The target, a bacterial FeoA family protein: MNVTDLKPNQKAIIKHIGDLGDLSHRLVELGITCGEIIKLVRVAPLGNPLEVKVHDERIVMRKEDAKKIEVEEL

The starting antibody Fv: VH: QVQLVQSGAEVKKPGASVKVSCKGSGYEFDRNDIHWVRQAPGQRLEWIGEIFPYDGTPKYNQKFKGRVTLTVDISASTAYMELSSLRSEDTAVYYCARDSDYGPIGIWGQGTLVTVSS VL: DVVMTQSPLSLPVTPGEPASISCRSSQSLVNLSGFKYLNWYLQKPGQSPQLLIYNASNRASGVPDRFSGSGSGTDFTLKISRVEAEDVGVYYCMQDLQSPYTFGQGTKVEIK

Structure prediction before any mutation:
């Protein structure tokens, strides 16, 4: 399952982060790695983009990028 | 359905502590944050903090730091808020709440009146 | 902390007439992606608050379509197109952009 399979406010454990281009660099700078808990905070009305939260960091990403973040249910 | 049920009203003297419980049902208790919000008579709602039951990690409004402790008992599906060094201005209804499926806080307990009187 | 300011604080209305409540924040509640971290709650007499509007304009499930929200940036409005007796209570705006989450003073809507 990936981030796009979560419901709003659902939390999960990051298992794998695919290649996200420039976003990958930002995640590394924020210390966001496998094993961290990710929360789906909001989804825009058309389903794209999504906002996630890891620790206290809000990250807005496109649906296509969110699909590359594999998660495990808690 | 999803429900949050709180412990009953409390009357306390200044300097005492109070511990309010919040039992969740109708969902997997450890999957969602629990927030605590209070409302003094005639005043606005005030966010106290939140806790994630899965790992027990709390986050506090700095206004209450040092006086409030948020905890959980996952096996009892229950969250607790303990407020110490009570003052008369802590007289309020204390709510626990869970995030709605829309994002914001949206599922509320019935409230617990805590009265602090000398 | 983000300061939330509501106006009016008291709003007596005649049933069937419109009502409008303003909420202003001390900083923008809209991020670059267009998410609006402004929500509206109704607290009916003797009850817990209930979510009416999220994301500034989206109605929560079961909320009648006479309720509508609008606004962006720092200025937001809740409108009730035709007030009914069941709509009495205190309305709060709330921001959840940043911790601590903060509420407006409340607007007491009552039938006159």
């Amino acid at each position: 399952m990936n981030v796009t399979d979560l419901k709003p406010n659902q939390k999960a454990i990051i298992k794998h982060i695919g290649d996200l281009g420039d976003l990958s660099h930002r995640l590394v700078e924020l210390g966001i790695t496998c094993g961290e808990i990710i929360k789906l905070v909001r989804v825009a009305p058309l389903g794209n983009p999504l906002e996630v939260k890891v620790h206290d960091e809000r990250i807005v990403m496109r649906k296509e990028d969110a699909k590359k973040i594999e998660v495990e249910e808690l | 359905q999803v429900q949050l049920v709180q412990s009953g009203a409390e009357v306390k003297k200044p300097g005492a502590s109070v511990k309010v419980s919040c039992k969740g049902s109708g969902y997997e208790f450890d999957r969602n944050d629990i927030h605590w919000v209070r409302q003094a008579p005639g005043q606005r709602l005030e966010w106290i903090g939140e806790i994630f039951p899965y790992d027990g990690t709390p986050k506090y409004n700095q206004k209450f730091k040092g006086r409030v402790t948020l905890t959980v008992d996952i096996s009892a599906s229950t969250a607790y808020m303990e407020l110490s060094s009570l003052r008369s201005e802590d007289t309020a209804v204390y709510y626990c709440a869970r995030d709605s499926d829309y994002g914001p806080i949206g599922i509320w307990g019935q409230g617990t009146l805590v009265t602090v009187s000398s | 902390d983000v300061v939330m300011t509501q106006s009016p604080l008291s709003l007596p209305v005649t049933p069937g007439e419109p009502a409008s409540i303003s909420c202003r924040s001390s900083q923008s509640l809209v991020n670059l992606s267009g998410f609006k971290y402004l929500n509206w709650y109704l607290q009916k007499p003797g009850q817990s608050p209930q979510l009416l509007i999220y994301n500034a304009s989206n109605r929560a499930s079961g909320v009648p379509d006479r309720f509508s929200g609008s606004g962006s940036g720092t200025d937001f409005t809740l409108k009730i197109s035709r007030v009914e007796a069941e709509d009495v209570g205190v309305y709060y705006c709330m921001q959840d952009l940043q911790s601590p989450y903060t509420f407006g003073q409340g607007t007491k809507v009552e039938i006159k």

The site covered several target strands and nearby loops. It mixed basic residues (K7, K11, K39, R42, K53, R58), acidic ones (E51, D56, E73) and polar N9 with nonpolar patches around I37 and L74 and around A44, P49 and V60.

Binder residues carry HC or LC for heavy or light chain, while unprefixed residues are the target's. Numbering is sequential along each chain. All structures and binding outcomes here were computed, not measured. Each variant was built on the best design so far, the incumbent, and compared with it.

The first variant combined HC Y102E in CDR-H3 with LC D96E in CDR-L3. The starting design could not be placed reliably on the target, so the old contacts were unknown. Predicted binding went up, and this variant became the incumbent. LC E96 formed a salt bridge with R42 and a backbone hydrogen bond to R58, while HC E102 only grazed N9. Glutamate's extra reach toward R42 may have helped, though either mutation could have contributed.

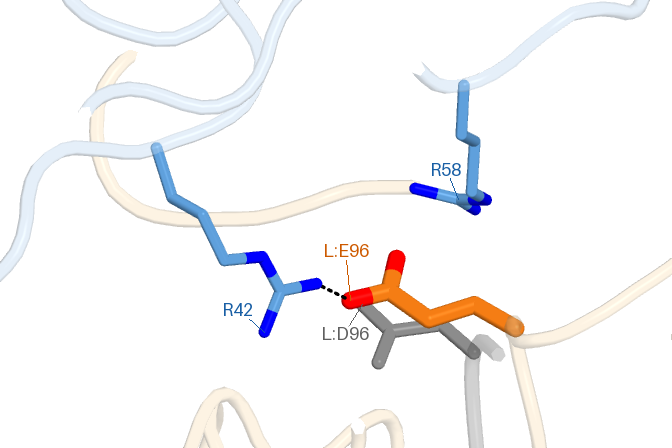
LC D96E beside R42 and R58, with the old side chain gray, the new one orange and target residues blue. Dashes in these pictures mark polar contacts in a single prediction; some don't hold up in repeat predictions, and the text doesn't count them.

HC Y54V and LC F35R replaced two aromatics, the first resting on L74 and the second on R42, V43, A44 and E51. In the prediction, this binder fell far short of the incumbent. No dependable binding geometry emerged. Valine may have been too short, or arginine repelled by R42.

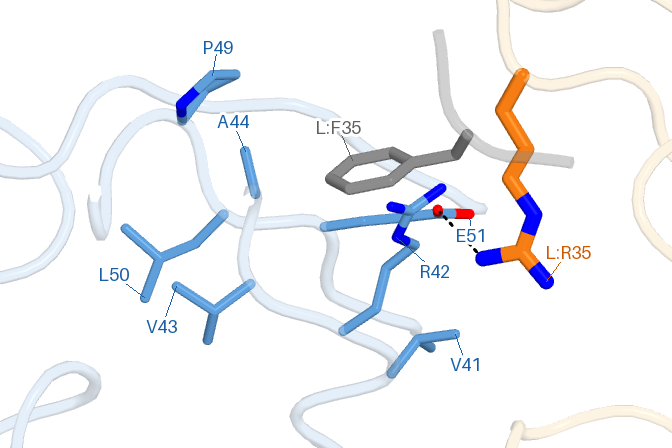
LC F35R near R42, V43, A44 and E51.

HC R31Y changed an arginine that lay against L74 and hydrogen-bonded to its backbone, while LC F35Y added a hydroxyl to the ring beside R42 and E51. The variant was predicted to lose much of its affinity. Its placement was uncertain, leaving no contacts to explain why.

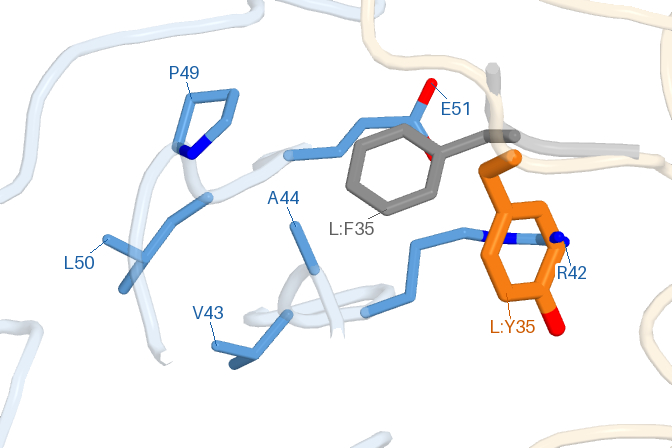
LC F35Y overlaid on the incumbent's pose, near R42, V43, A44 and E51.

HC D30W and LC S99E altered two residues with no consistent target contact. The modelled interface bound better, and both mutations were carried forward. HC W30 settled against L74 and hydrogen-bonded to its backbone, and neighboring HC R31 gained a salt bridge with E73. LC E99 sat near the like-charged D56, so covering the target's terminal leucine seemed the likelier benefit.

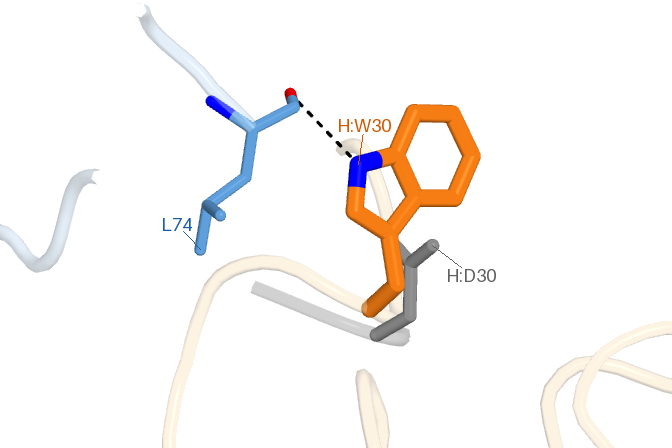
HC D30W beside L74.

HC R31D reversed the charge of the residue holding E73 and the L74 backbone. Alongside it, LC Y37F removed the hydroxyl from a tyrosine that touched R42 and hydrogen-bonded to E51 and R58. Predicted affinity was greatly diminished, and the complex could not be modelled with confidence. An acid facing E73 and the missing hydroxyl were both plausible causes.

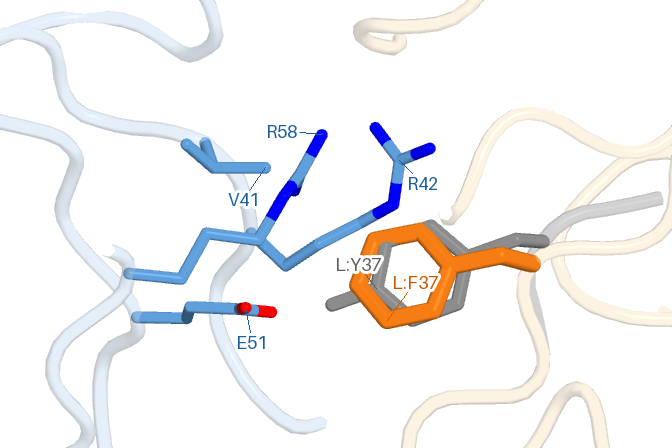
LC Y37F with V41, R42, E51 and R58.

HC Y54L replaced the ring lying on I37 and L74, and LC F35D the ring against R42, V43, A44 and E51. The complex showed severely impaired binding in the prediction, with no trustworthy orientation. Aspartate may have given up packing while bringing negative charge close to E51.

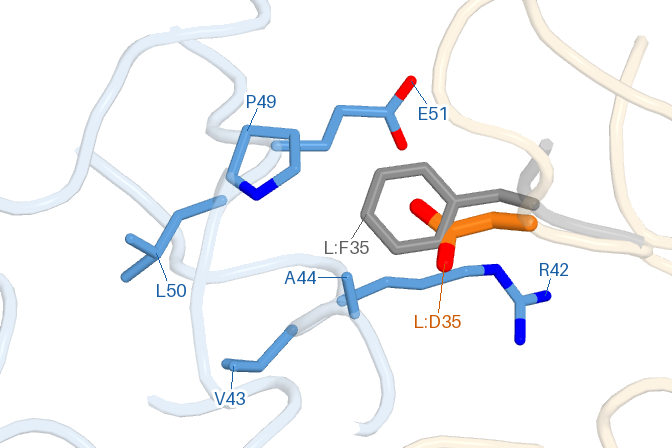
LC F35D superimposed on the incumbent's pose, near R42, A44 and E51.

LC S33Y enlarged a serine touching V60, while LC F35M put a flexible chain in place of the ring against R42, V43, A44 and E51. Computed binding rose sharply, making this the new incumbent. LC Y33 reached P49 as well as V60. LC M35 gave up V43 but added P49 and L50. Together they appeared to fit CDR-L1 more closely to this nonpolar patch.

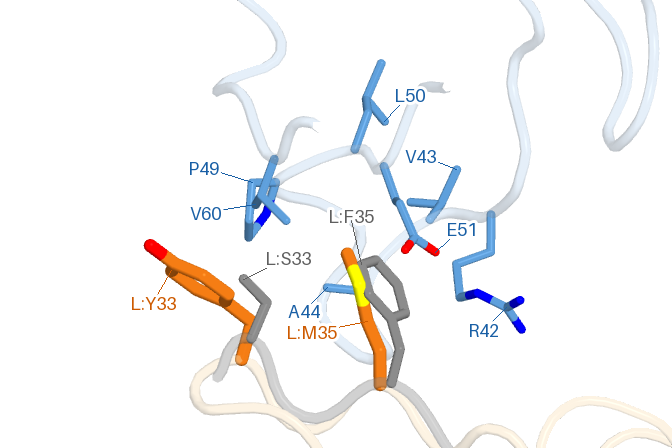
LC S33Y and LC F35M among R42, A44, P49, L50, E51 and V60.

HC D101W replaced the salt-bridge partner of K7, and LC Y33V shortened the residue spanning P49 and V60. This binder was predicted to trail the incumbent badly. HC W101 merely brushed P8, and LC V33 kept only V60. The salt bridge from HC D33 to K39 also vanished, as did the contacts of HC S100 with N9 and LC M35 with P49, suggesting a wider loosening.

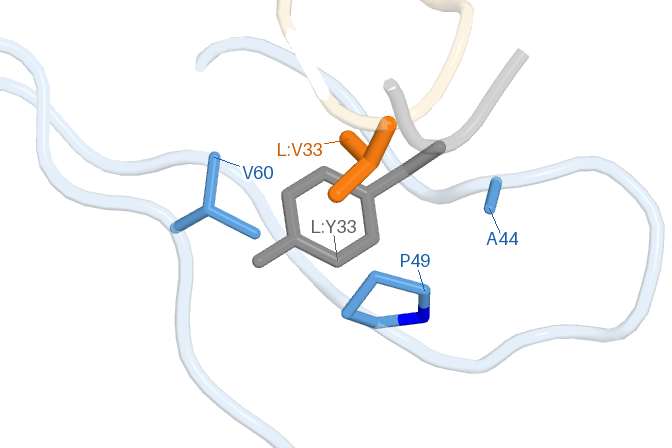
LC Y33V near A44, P49 and V60.

LC M35F restored phenylalanine where methionine touched R42, A44, P49, L50 and E51, and LC N55G removed a side chain that hydrogen-bonded to R42. A large loss of affinity was predicted. The ring picked up V43 and V60 but lost L50, and glycine scarcely met R42. The lost hydrogen bond, a poorer fit for the rigid ring, or both could have been responsible.

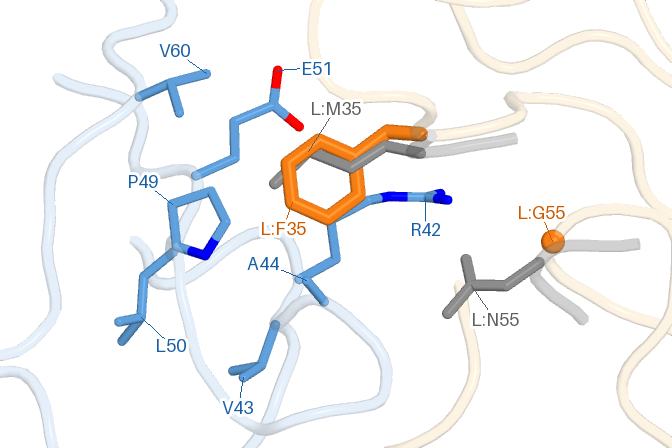
LC M35F and LC N55G with R42, V43, P49, L50 and V60.

HC Y54F trimmed the tyrosine on I37 and L74, while LC E96Y replaced the acid paired with R42. The computed interface bound far worse. HC F54 kept its contacts and added I13. LC Y96 offered R42 a hydrogen bond instead of a salt bridge, and HC G103 lost its backbone bond to N9. The extra packing probably could not repay those polar losses.

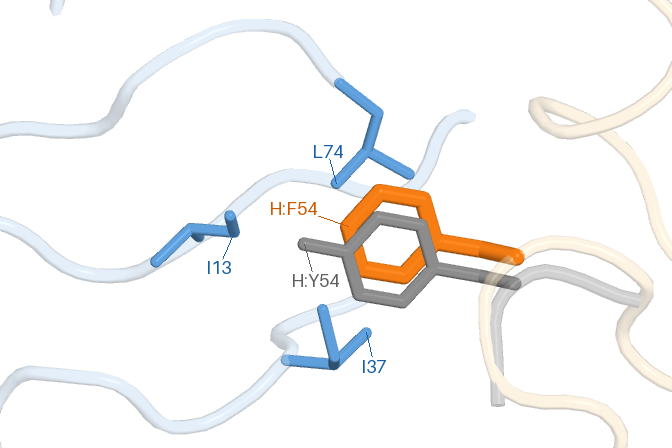
HC Y54F beside I13, I37 and L74.

HC R31H changed the residue gripping E73 and L74, and LC N55G again removed a hydrogen-bond partner of R42. Expected affinity dropped steeply. Histidine held L74 but not E73, glycine made no lasting contact, and HC D99 lost its salt bridge with K39. New interactions, including a salt bridge from LC E99 to K53, apparently did not compensate.

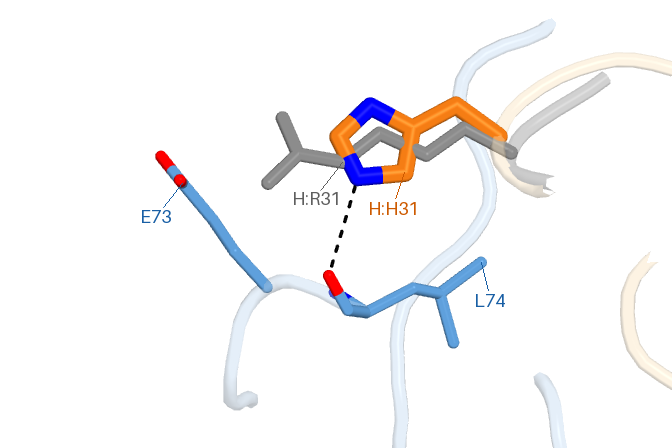
HC R31H with E73 and L74.

HC R31L and LC E96D altered the salt-bridge partners of E73 and R42, respectively. The modelled complex showed much weaker binding. Leucine still leaned on L74 but lost both the salt bridge and the hydrogen bond. LC D96 kept the same interactions as glutamate, which pointed toward the missing arginine without clearing the shorter acid.

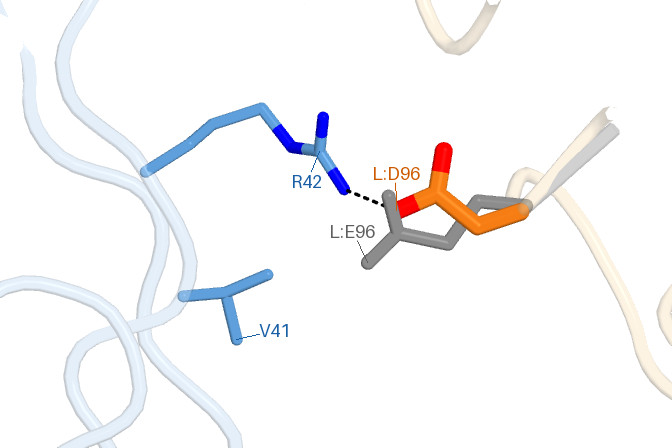
LC E96D near V41 and R42.

HC W30Y swapped the aromatic on L74, and LC Y37F changed the tyrosine lying against R42, E51 and R58. Predicted binding went down a long way. HC Y30 preserved the L74 contacts, but LC F37 lost R58 and the hydrogen bond to E51. Links to K39, N9 and P49 dropped out elsewhere. The LC Y37 hydroxyl may have helped hold the interface in register.

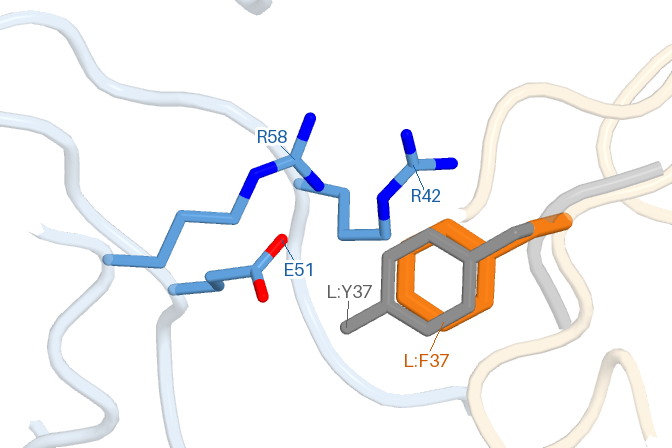
LC Y37F beside R42, E51 and R58.

HC S100R changed a residue whose backbone bonded to N9, while LC Y33A cut away the ring on P49 and V60. This binder was computed to perform far below the incumbent. The N9 bond survived, but alanine touched only P49. As with valine, a small side chain seemed unable to span the patch, though the bulky arginine may also have hurt.

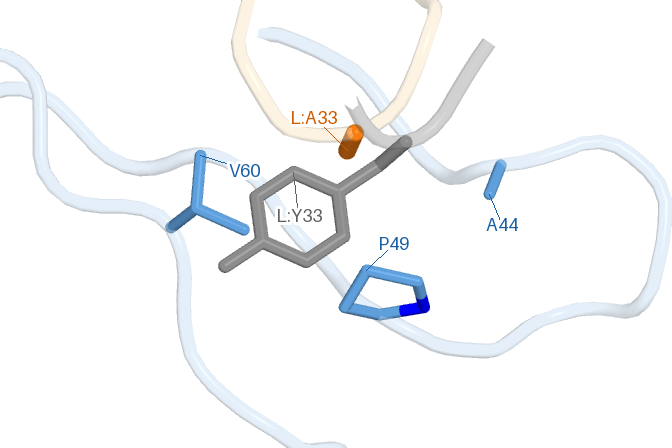
LC Y33A with A44, P49 and V60.

HC G103H added a side chain to another backbone partner of N9, and LC M35K put a charge where methionine nestled against R42, A44, P49, L50 and E51. The variant was expected to lose a great deal of affinity, and it had no reliable docked structure. Histidine may have crowded the loop, or lysine may have been unwelcome beside R42.

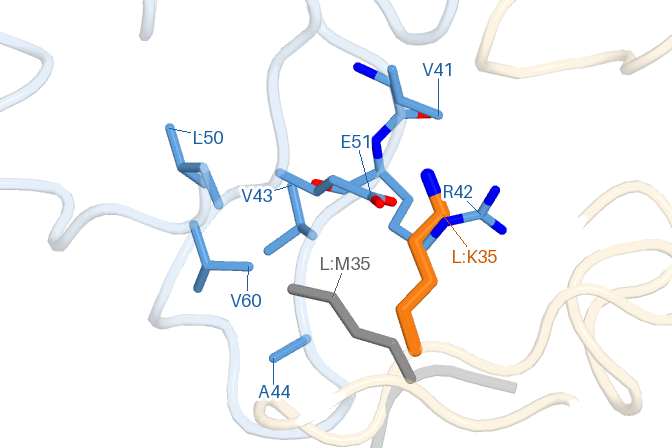
LC M35K laid onto the incumbent's pose, near R42, A44, L50 and E51.

HC E102P replaced a glutamate that skimmed P8 and N9, while LC M35L introduced branching at that same methionine site. Modelled binding was heavily impaired, and the binder's position was unresolved. Proline could have distorted CDR-H3, and leucine might have lacked methionine's reach and flexibility.

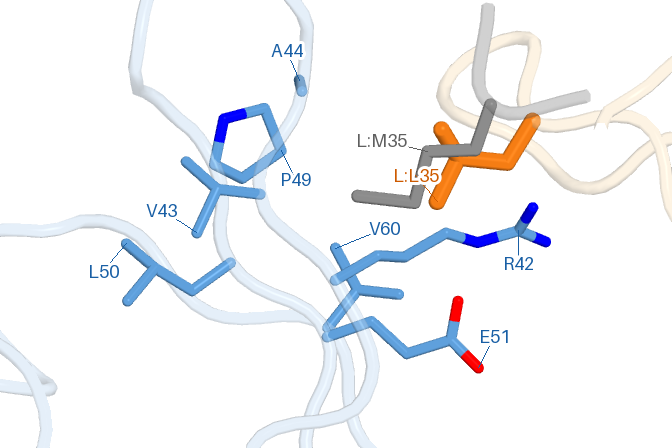
LC M35L among R42, A44, P49, L50 and E51.

The best design overall came from the seventh variant and was predicted to bind far better than the start. It carried HC D30W and HC Y102E, with LC S33Y, LC F35M, LC D96E and LC S99E.

Its sequence: VH: QVQLVQSGAEVKKPGASVKVSCKGSGYEFWRNDIHWVRQAPGQRLEWIGEIFPYDGTPKYNQKFKGRVTLTVDISASTAYMELSSLRSEDTAVYYCARDSDEGPIGIWGQGTLVTVSS VL: DVVMTQSPLSLPVTPGEPASISCRSSQSLVNLYGMKYLNWYLQKPGQSPQLLIYNASNRASGVPDRFSGSGSGTDFTLKISRVEAEDVGVYYCMQELQEPYTFGQGTKVEIK

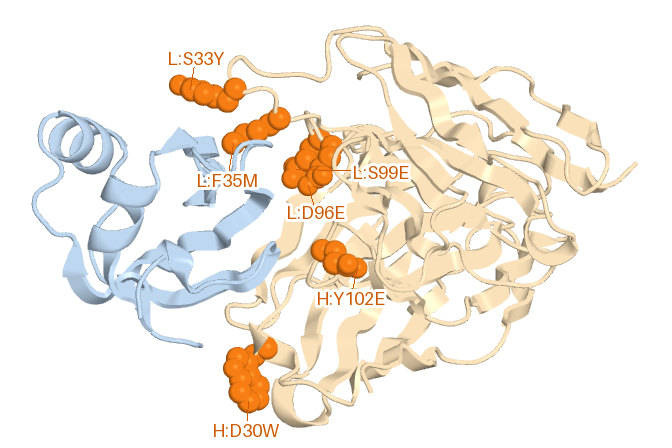
The final complex, with the target pale blue, the binder pale orange and side chains that differ from the start as orange spheres.

Because mutations came in pairs, preferences at single positions remained inferences. The predictions favored covering both nonpolar patches: a large aromatic at LC 33 across P49 and V60, flexible methionine at LC 35 against A44, P49 and L50, and the rings of HC W30, HC F52 and HC Y54 around L74 and I37.

They also favored matched polar partners. HC R31 paired with E73, LC E96 and LC N55 held R42, and LC Y37 hydrogen-bonded to E51. The acids HC D33, HC D99 and HC D101 met K11, K39 and K7, while the CDR-H3 backbone engaged N9. The changes to avoid, on these predictions, were shrinking LC Y33, putting a charge at LC 35, replacing HC R31 and stripping away hydrogen-bonding groups, even by a swap as modest as LC Y37F.